Editing a minibinder against a dihydrolipoamide acyltransferase

The target is the dihydrolipoamide acyltransferase component of a pyruvate/2-oxoglutarate dehydrogenase complex from Pseudomonadota, or possibly one domain of it.

Target sequence: MATEVKVPQDLWQDDGMEAVITNWLASDGATVRKGALIAEIMVEKSQFEVTAPADGVLTITKQANDIVRKGDVIGTIA

Starting binder sequence: SRARRIIEEAREDYLESDDKSLMFLKNLILVKLIRYGISRRVIRQVARRAEEFIAENPEATPETVEELLEQAYEILENN

Folding the sequences together gives this model.
Amino acid sequence: MATEVKVPQDLWQDDGMEAVITNWLASDGATVRKGALIAEIMVEKSQFEVTAPADGVLTITKQANDIVRKGDVIGTIA
Amino acid sequence: SRARRIIEEAREDYLESDDKSLMFLKNLILVKLIRYGISRRVIRQVARRAEEFIAENPEATPETVEELLEQAYEILENN
């Protein structure tokens, strides 16, 4: 069963606010550990970290420079 | 113009930041385009051109900062 990697939901208030994925720090297909920093996103002038929610192999489904909102799935770990 | 306003706001945010990399400037521009409701097609065009420029000119200097901003401005004015 794959675990979804989501844009963090508790880092800013406005659910409608759009953000951009600024960086993937792990490659598509890489093995990652729970808690590893795997992506960064930006809203307004602030950058936010996305960490791996589980151990496993990362599949990236949204790319750097893609526009996202709170709770969007940006990858999976299996 | 809207384009000029967007570019000036991104410049101001860049100058206020601790991160002076060109990639950070590109990200600030994209976030501003989102805020002003610029279409996703145009935003992707700006991102692609900026990354191409940064790959060829990776060092942040007064000249490369202004060129990156000018490229984004030109795309916005033509769309």

All structures and binding outcomes here are computed predictions, and none has been measured.

Would editing the binder's Ala47 to Asn make it bind less well than the starting design? Yes, it is predicted to bind less well. Ala47, on helix 3, rests against the target's Asn65, and with Asn there the binder cannot be placed reliably on the target. A larger, polar side chain may not fit where a methyl group does. The starting design remains the running best.

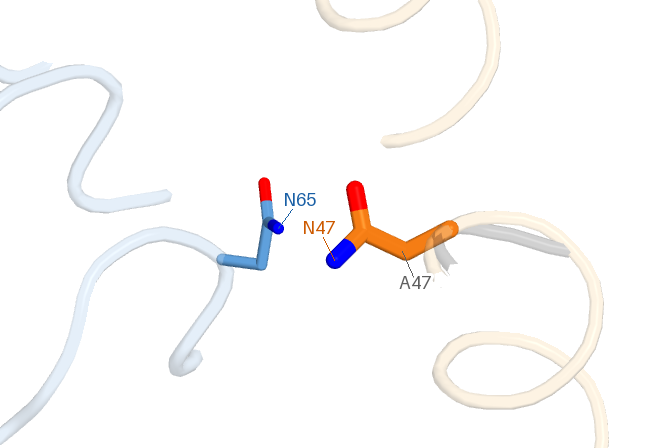
Ala47 to Asn, laid onto the earlier design's pose, with the old side chain gray, the new one orange and the target's Asn65 blue. Here and below, any dashes link polar atoms that lie close in one sampled model; the text counts only contacts that most of the models share.

Is predicted binding preserved, improved or reduced following Lys26 to Tyr? Reduced. Lys26, on helix 2, makes a hydrogen bond to the target's Asn65, while the edited design has no dependable bound structure. A stiff aromatic ring probably cannot position a hydrogen bond donor as the flexible lysine does.

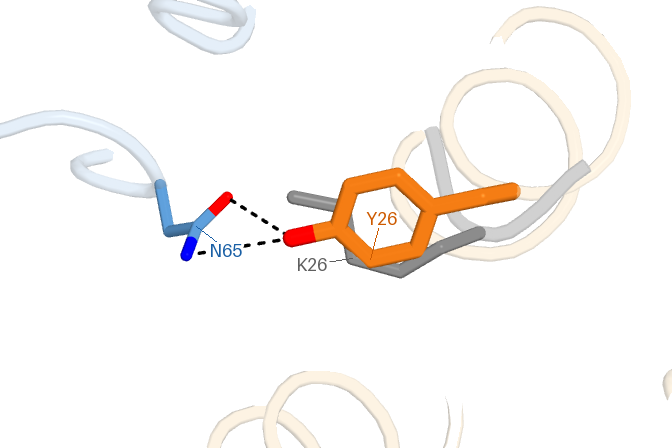
Lys26 to Tyr beside the target's Asn65.

Does Asn27 to Leu loosen the binder's hold on the target? Yes, the modelled hold is reduced. Asn27, on helix 2, lies against the target's Thr22 and Met42, and with Leu the placement becomes uncertain. The two side chains are similar in size, which suggests that the polar amide matters.

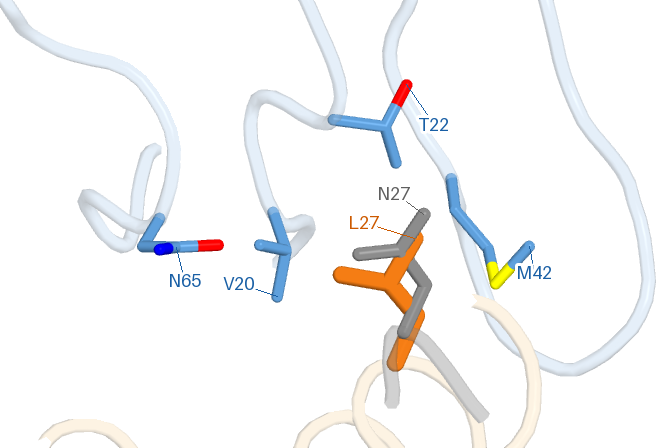
Asn27 to Leu with the target's Val20, Thr22, Met42 and Asn65.

Would the Asp13 to Trp design bind less well than the running best? No, it is expected to bind about as well. Asp13, on helix 1, touches the target's Lys45, and Trp reaches the neighbouring Glu44 too. Covering more of this charged loop may only offset the loss of a negative charge near the lysine. The edit is not kept.

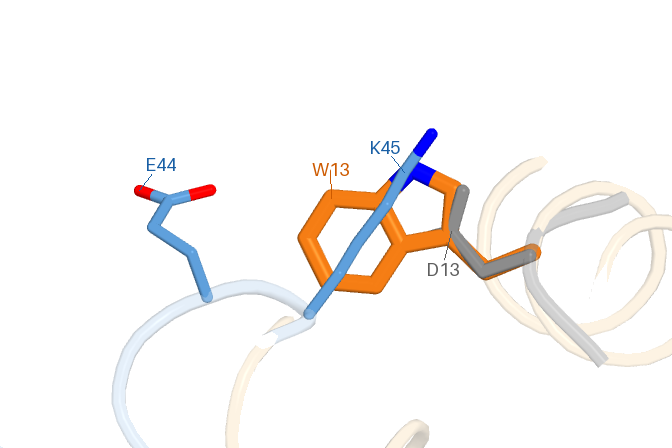
Asp13 to Trp beside the target's Glu44 and Lys45.

Is binding preserved, improved or reduced following Arg40 to Trp? Reduced, by prediction. Arg40, on helix 3, forms a salt bridge with the target's Glu18 and leans on its Ile67. Trp offers a nonpolar surface but no charge to pair with the glutamate, which may be why no convincing complex emerges.

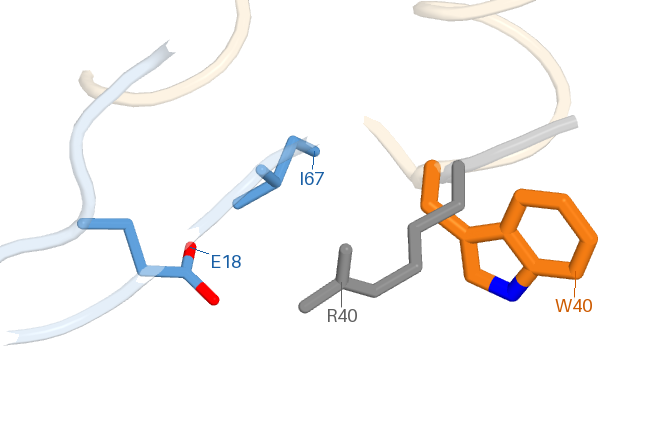
Arg40 to Trp with the target's Glu18 and Ile67.

Does Phe24 to Lys weaken the binder's hold? No, the predicted hold is about the same. At this helix 2 position, both side chains contact the target's Met42, and lysine's hydrocarbon stem plausibly stands in for the ring. The running best is unchanged.

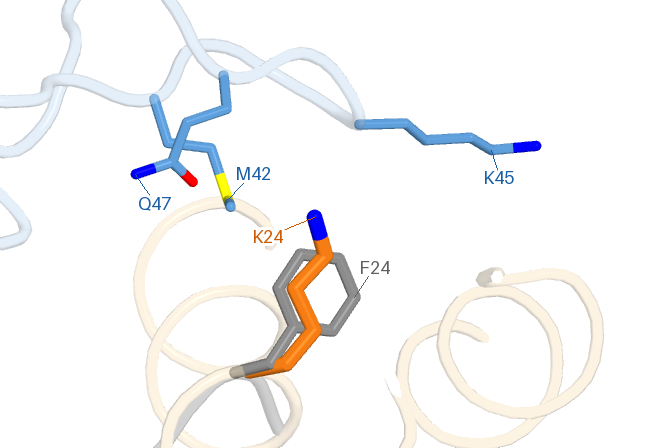
Phe24 to Lys with the target's Met42, Lys45 and Gln47.

Would the Glu16 to Asp design bind less well than the running best? No, about as well in the prediction. Either acid reaches from helix 1 to form a salt bridge with the target's Lys45, so the pairing seems to tolerate a shorter side chain. Glu16 stays.

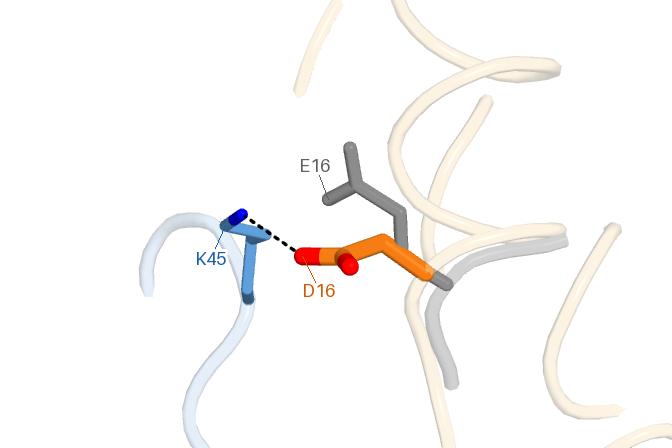
Glu16 to Asp beside the target's Lys45.

Is computed binding preserved, improved or reduced following Glu70 to Gln? Preserved. This helix 4 position makes no lasting contact with the target before or after, so removing its charge presumably matters little to the interface. The edit is set aside.

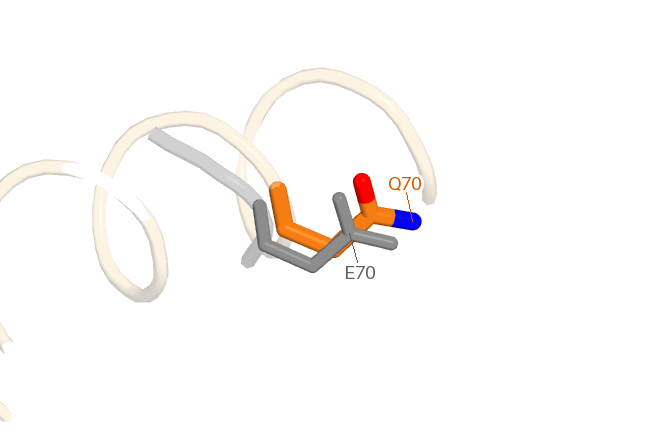
Glu70 to Gln, with no target residue close enough to draw.

Does Val31 to Trp reduce how well the binder holds on? Yes, the predicted hold is reduced. Val31, on helix 2, sits against the target's Met42 and Glu44. With Trp the binder finds no clear seat, probably because the large ring crowds a spot suited to a compact side chain.

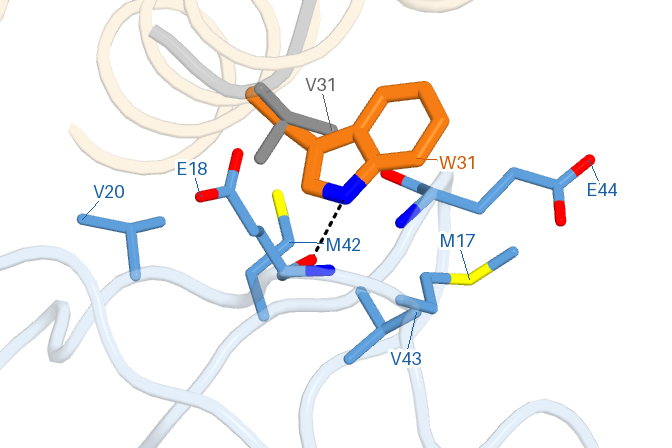
Val31 to Trp among target residues including Val20, Met42 and Glu44.

Would the Ile43 to Tyr design bind less well than the running best? No, it is predicted to bind far better. Ile43, on helix 3, rests on the target's Ile67. Tyr keeps that contact and adds a hydrogen bond to the backbone of the target's Asn65. The gain likely comes from doing both jobs, with the ring covering a nonpolar side chain while the hydroxyl meets a backbone group held steady in a strand. This design becomes the running best.

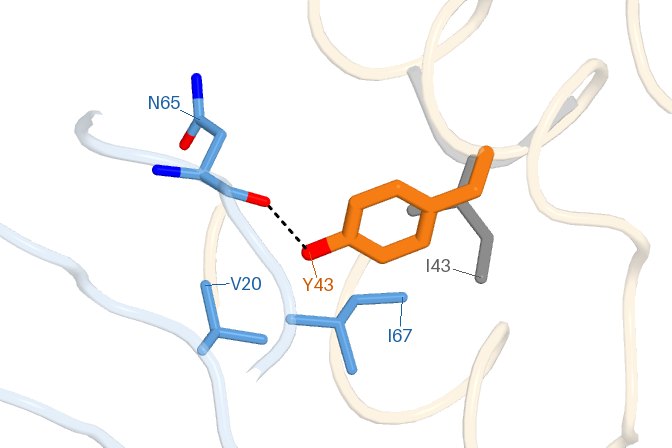
Ile43 to Tyr with the target's Val20, Asn65 and Ile67.

With Tyr43 in the binder, is predicted binding preserved, improved or reduced following Asn27 to Tyr? Reduced. Like Asn27, Tyr27 touches the target's Thr22 and Met42, and it also reaches the target's Val20 and Asn65, hydrogen bonding to the latter. However, the binder's Leu30 loses its contact with that asparagine. The ring may gain its contacts by disturbing a better arrangement around it, and Asn27 stays.

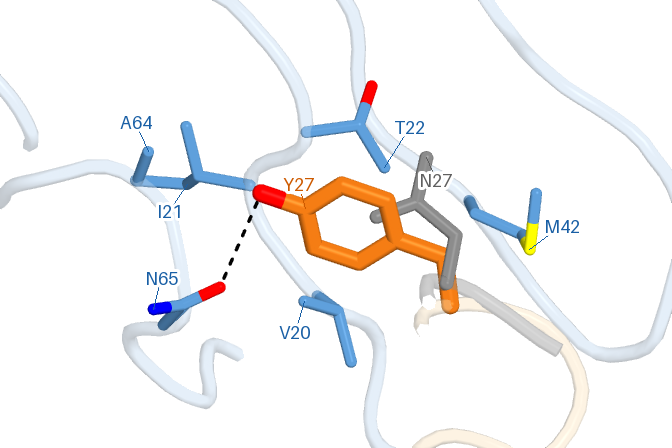
Asn27 to Tyr among target residues including Val20, Thr22, Met42 and Asn65.

Does Phe24 to Lys weaken the hold now that the binder carries Tyr43? No, the modelled hold becomes firmer. Lys touches the target's Met42 just as Phe does, so the contacts do not explain the gain. The same edit made little difference in the starting design, a sign that an edit's value can depend on the rest of the binder. The running best now carries both Lys24 and Tyr43.

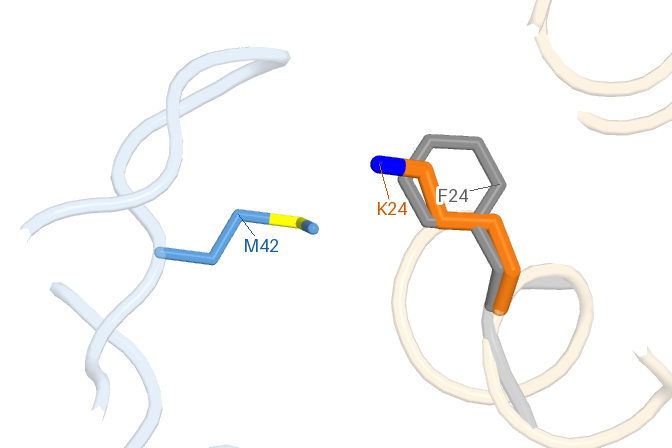
Phe24 to Lys beside the target's Met42.

Would the Arg40 to Ile design bind less well than the running best? Yes, weaker binding is predicted. The salt bridge to the target's Glu18 disappears, and the shorter side chain only grazes the target's Ile67. Together with the Trp result, this suggests that the position needs arginine's combination of reach and positive charge.

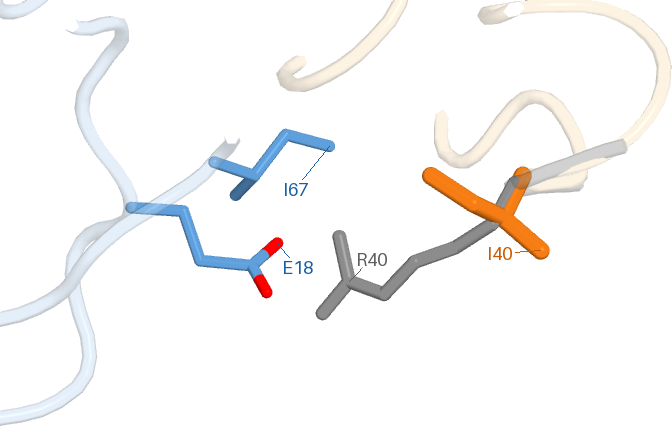
Arg40 to Ile with the target's Glu18 and Ile67.

Is modelled binding preserved, improved or reduced following Ile34 to Leu? Preserved. In the running best, Ile34 on helix 2 contacts the target's Ile67, and Leu also meets the target's Glu18 and Ala19. The wider contact brings no clear benefit, so either nonpolar shape seems adequate. Ile34 is retained.

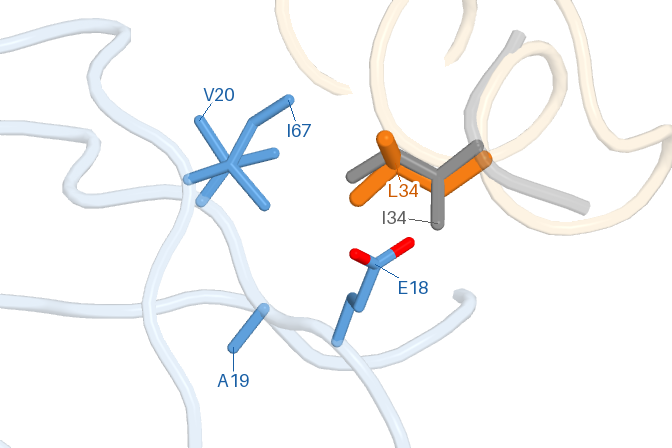
Ile34 to Leu with the target's Glu18, Ala19, Val20 and Ile67.

Does Val31 to Arg loosen the binder's hold? Yes, the predicted hold is greatly reduced. Val31 now nestles against the target's Val20, Met42 and Glu44, whereas the Arg design yields no trustworthy complex. Although a glutamate is nearby, a long, charged side chain probably fits this snug, partly nonpolar spot poorly. As with Trp, bulk is a likely problem.

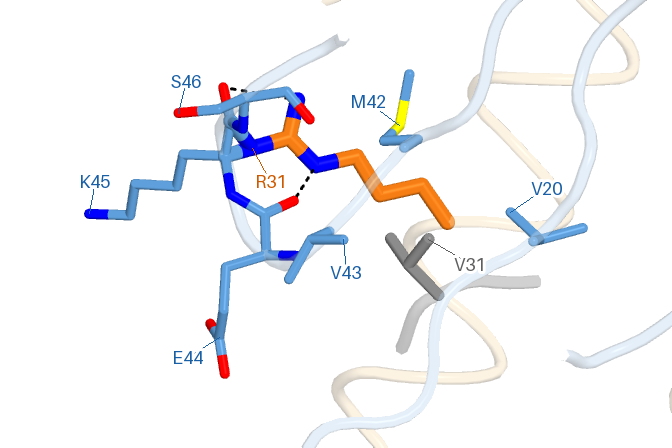
Val31 to Arg among target residues including Val20, Met42, Glu44 and Lys45.

Would the Tyr43 to Trp design bind less well than the running best? Yes, it is predicted to bind far less well. Tyr43 covers the target's Ile67 and bonds to its Asn65 backbone, but with Trp the binder's position is unresolved. An aromatic ring alone appears insufficient, as Trp is wider and lacks the hydroxyl.

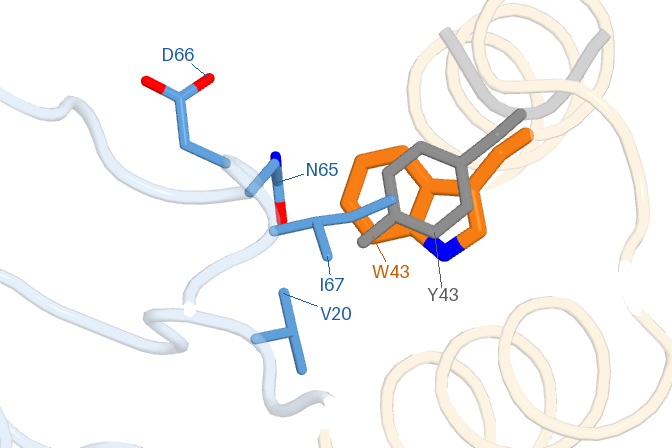
Tyr43 to Trp with the target's Val20, Asn65, Asp66 and Ile67.

Is predicted binding preserved, improved or reduced following Ser17 to Ala? Preserved. The position lies in a binder loop, where neither side chain keeps in contact with the target, so the hydroxyl seems dispensable. The edit is not carried forward.

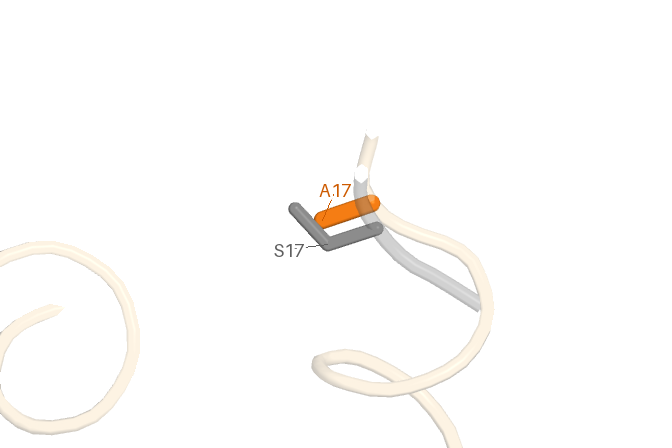
Ser17 to Ala, with no target residue close enough to draw.

Which design is best overall? It is the one combining Phe24 to Lys and Ile43 to Tyr, which is predicted to bind far better than the starting design and has a confidently modelled interface.

Final binder sequence: SRARRIIEEAREDYLESDDKSLMKLKNLILVKLIRYGISRRVYRQVARRAEEFIAENPEATPETVEELLEQAYEILENN

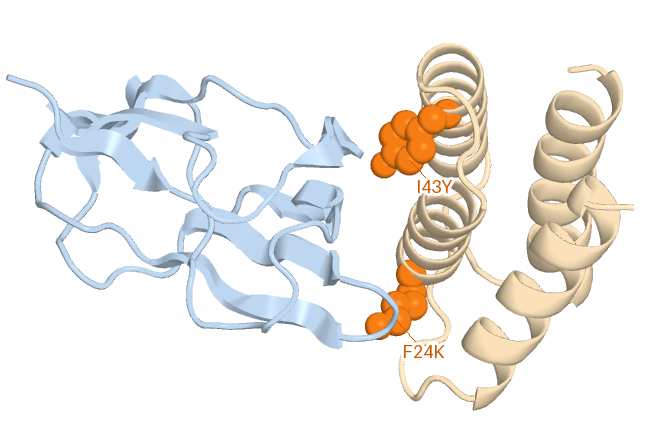
The whole final complex, with the target pale blue, the binder pale orange and the changed side chains, Lys24 and Tyr43, as orange spheres.

What does this target want from a binder? The predictions favor an interface carried by helices 2 and 3. Above all, they favor Tyr at binder position 43, where it lies on the target's Ile67 and hydrogen bonds to its Asn65 backbone. Around that asparagine, they prefer the binder's small Ala47 and flexible Lys26 to the replacements tried, while the binder's Leu30 and Glu51 add contacts that remain untested. They also favor a long, positive Arg40 facing the target's Glu18, a modest, polar Asn27 against its Thr22 and Met42, and a compact, nonpolar Val31 beside its Val20, Met42 and Glu44. Lys at binder position 24 helps once Tyr43 is present.

The edits tried at binder positions 13, 16, 17, 34 and 70 make little predicted difference, even when they add contacts. The choices to avoid are bulky side chains at 31, nonpolar ones at 40, Leu or Tyr at 27, Tyr at 26, Asn at 47 and Trp in place of Tyr at 43.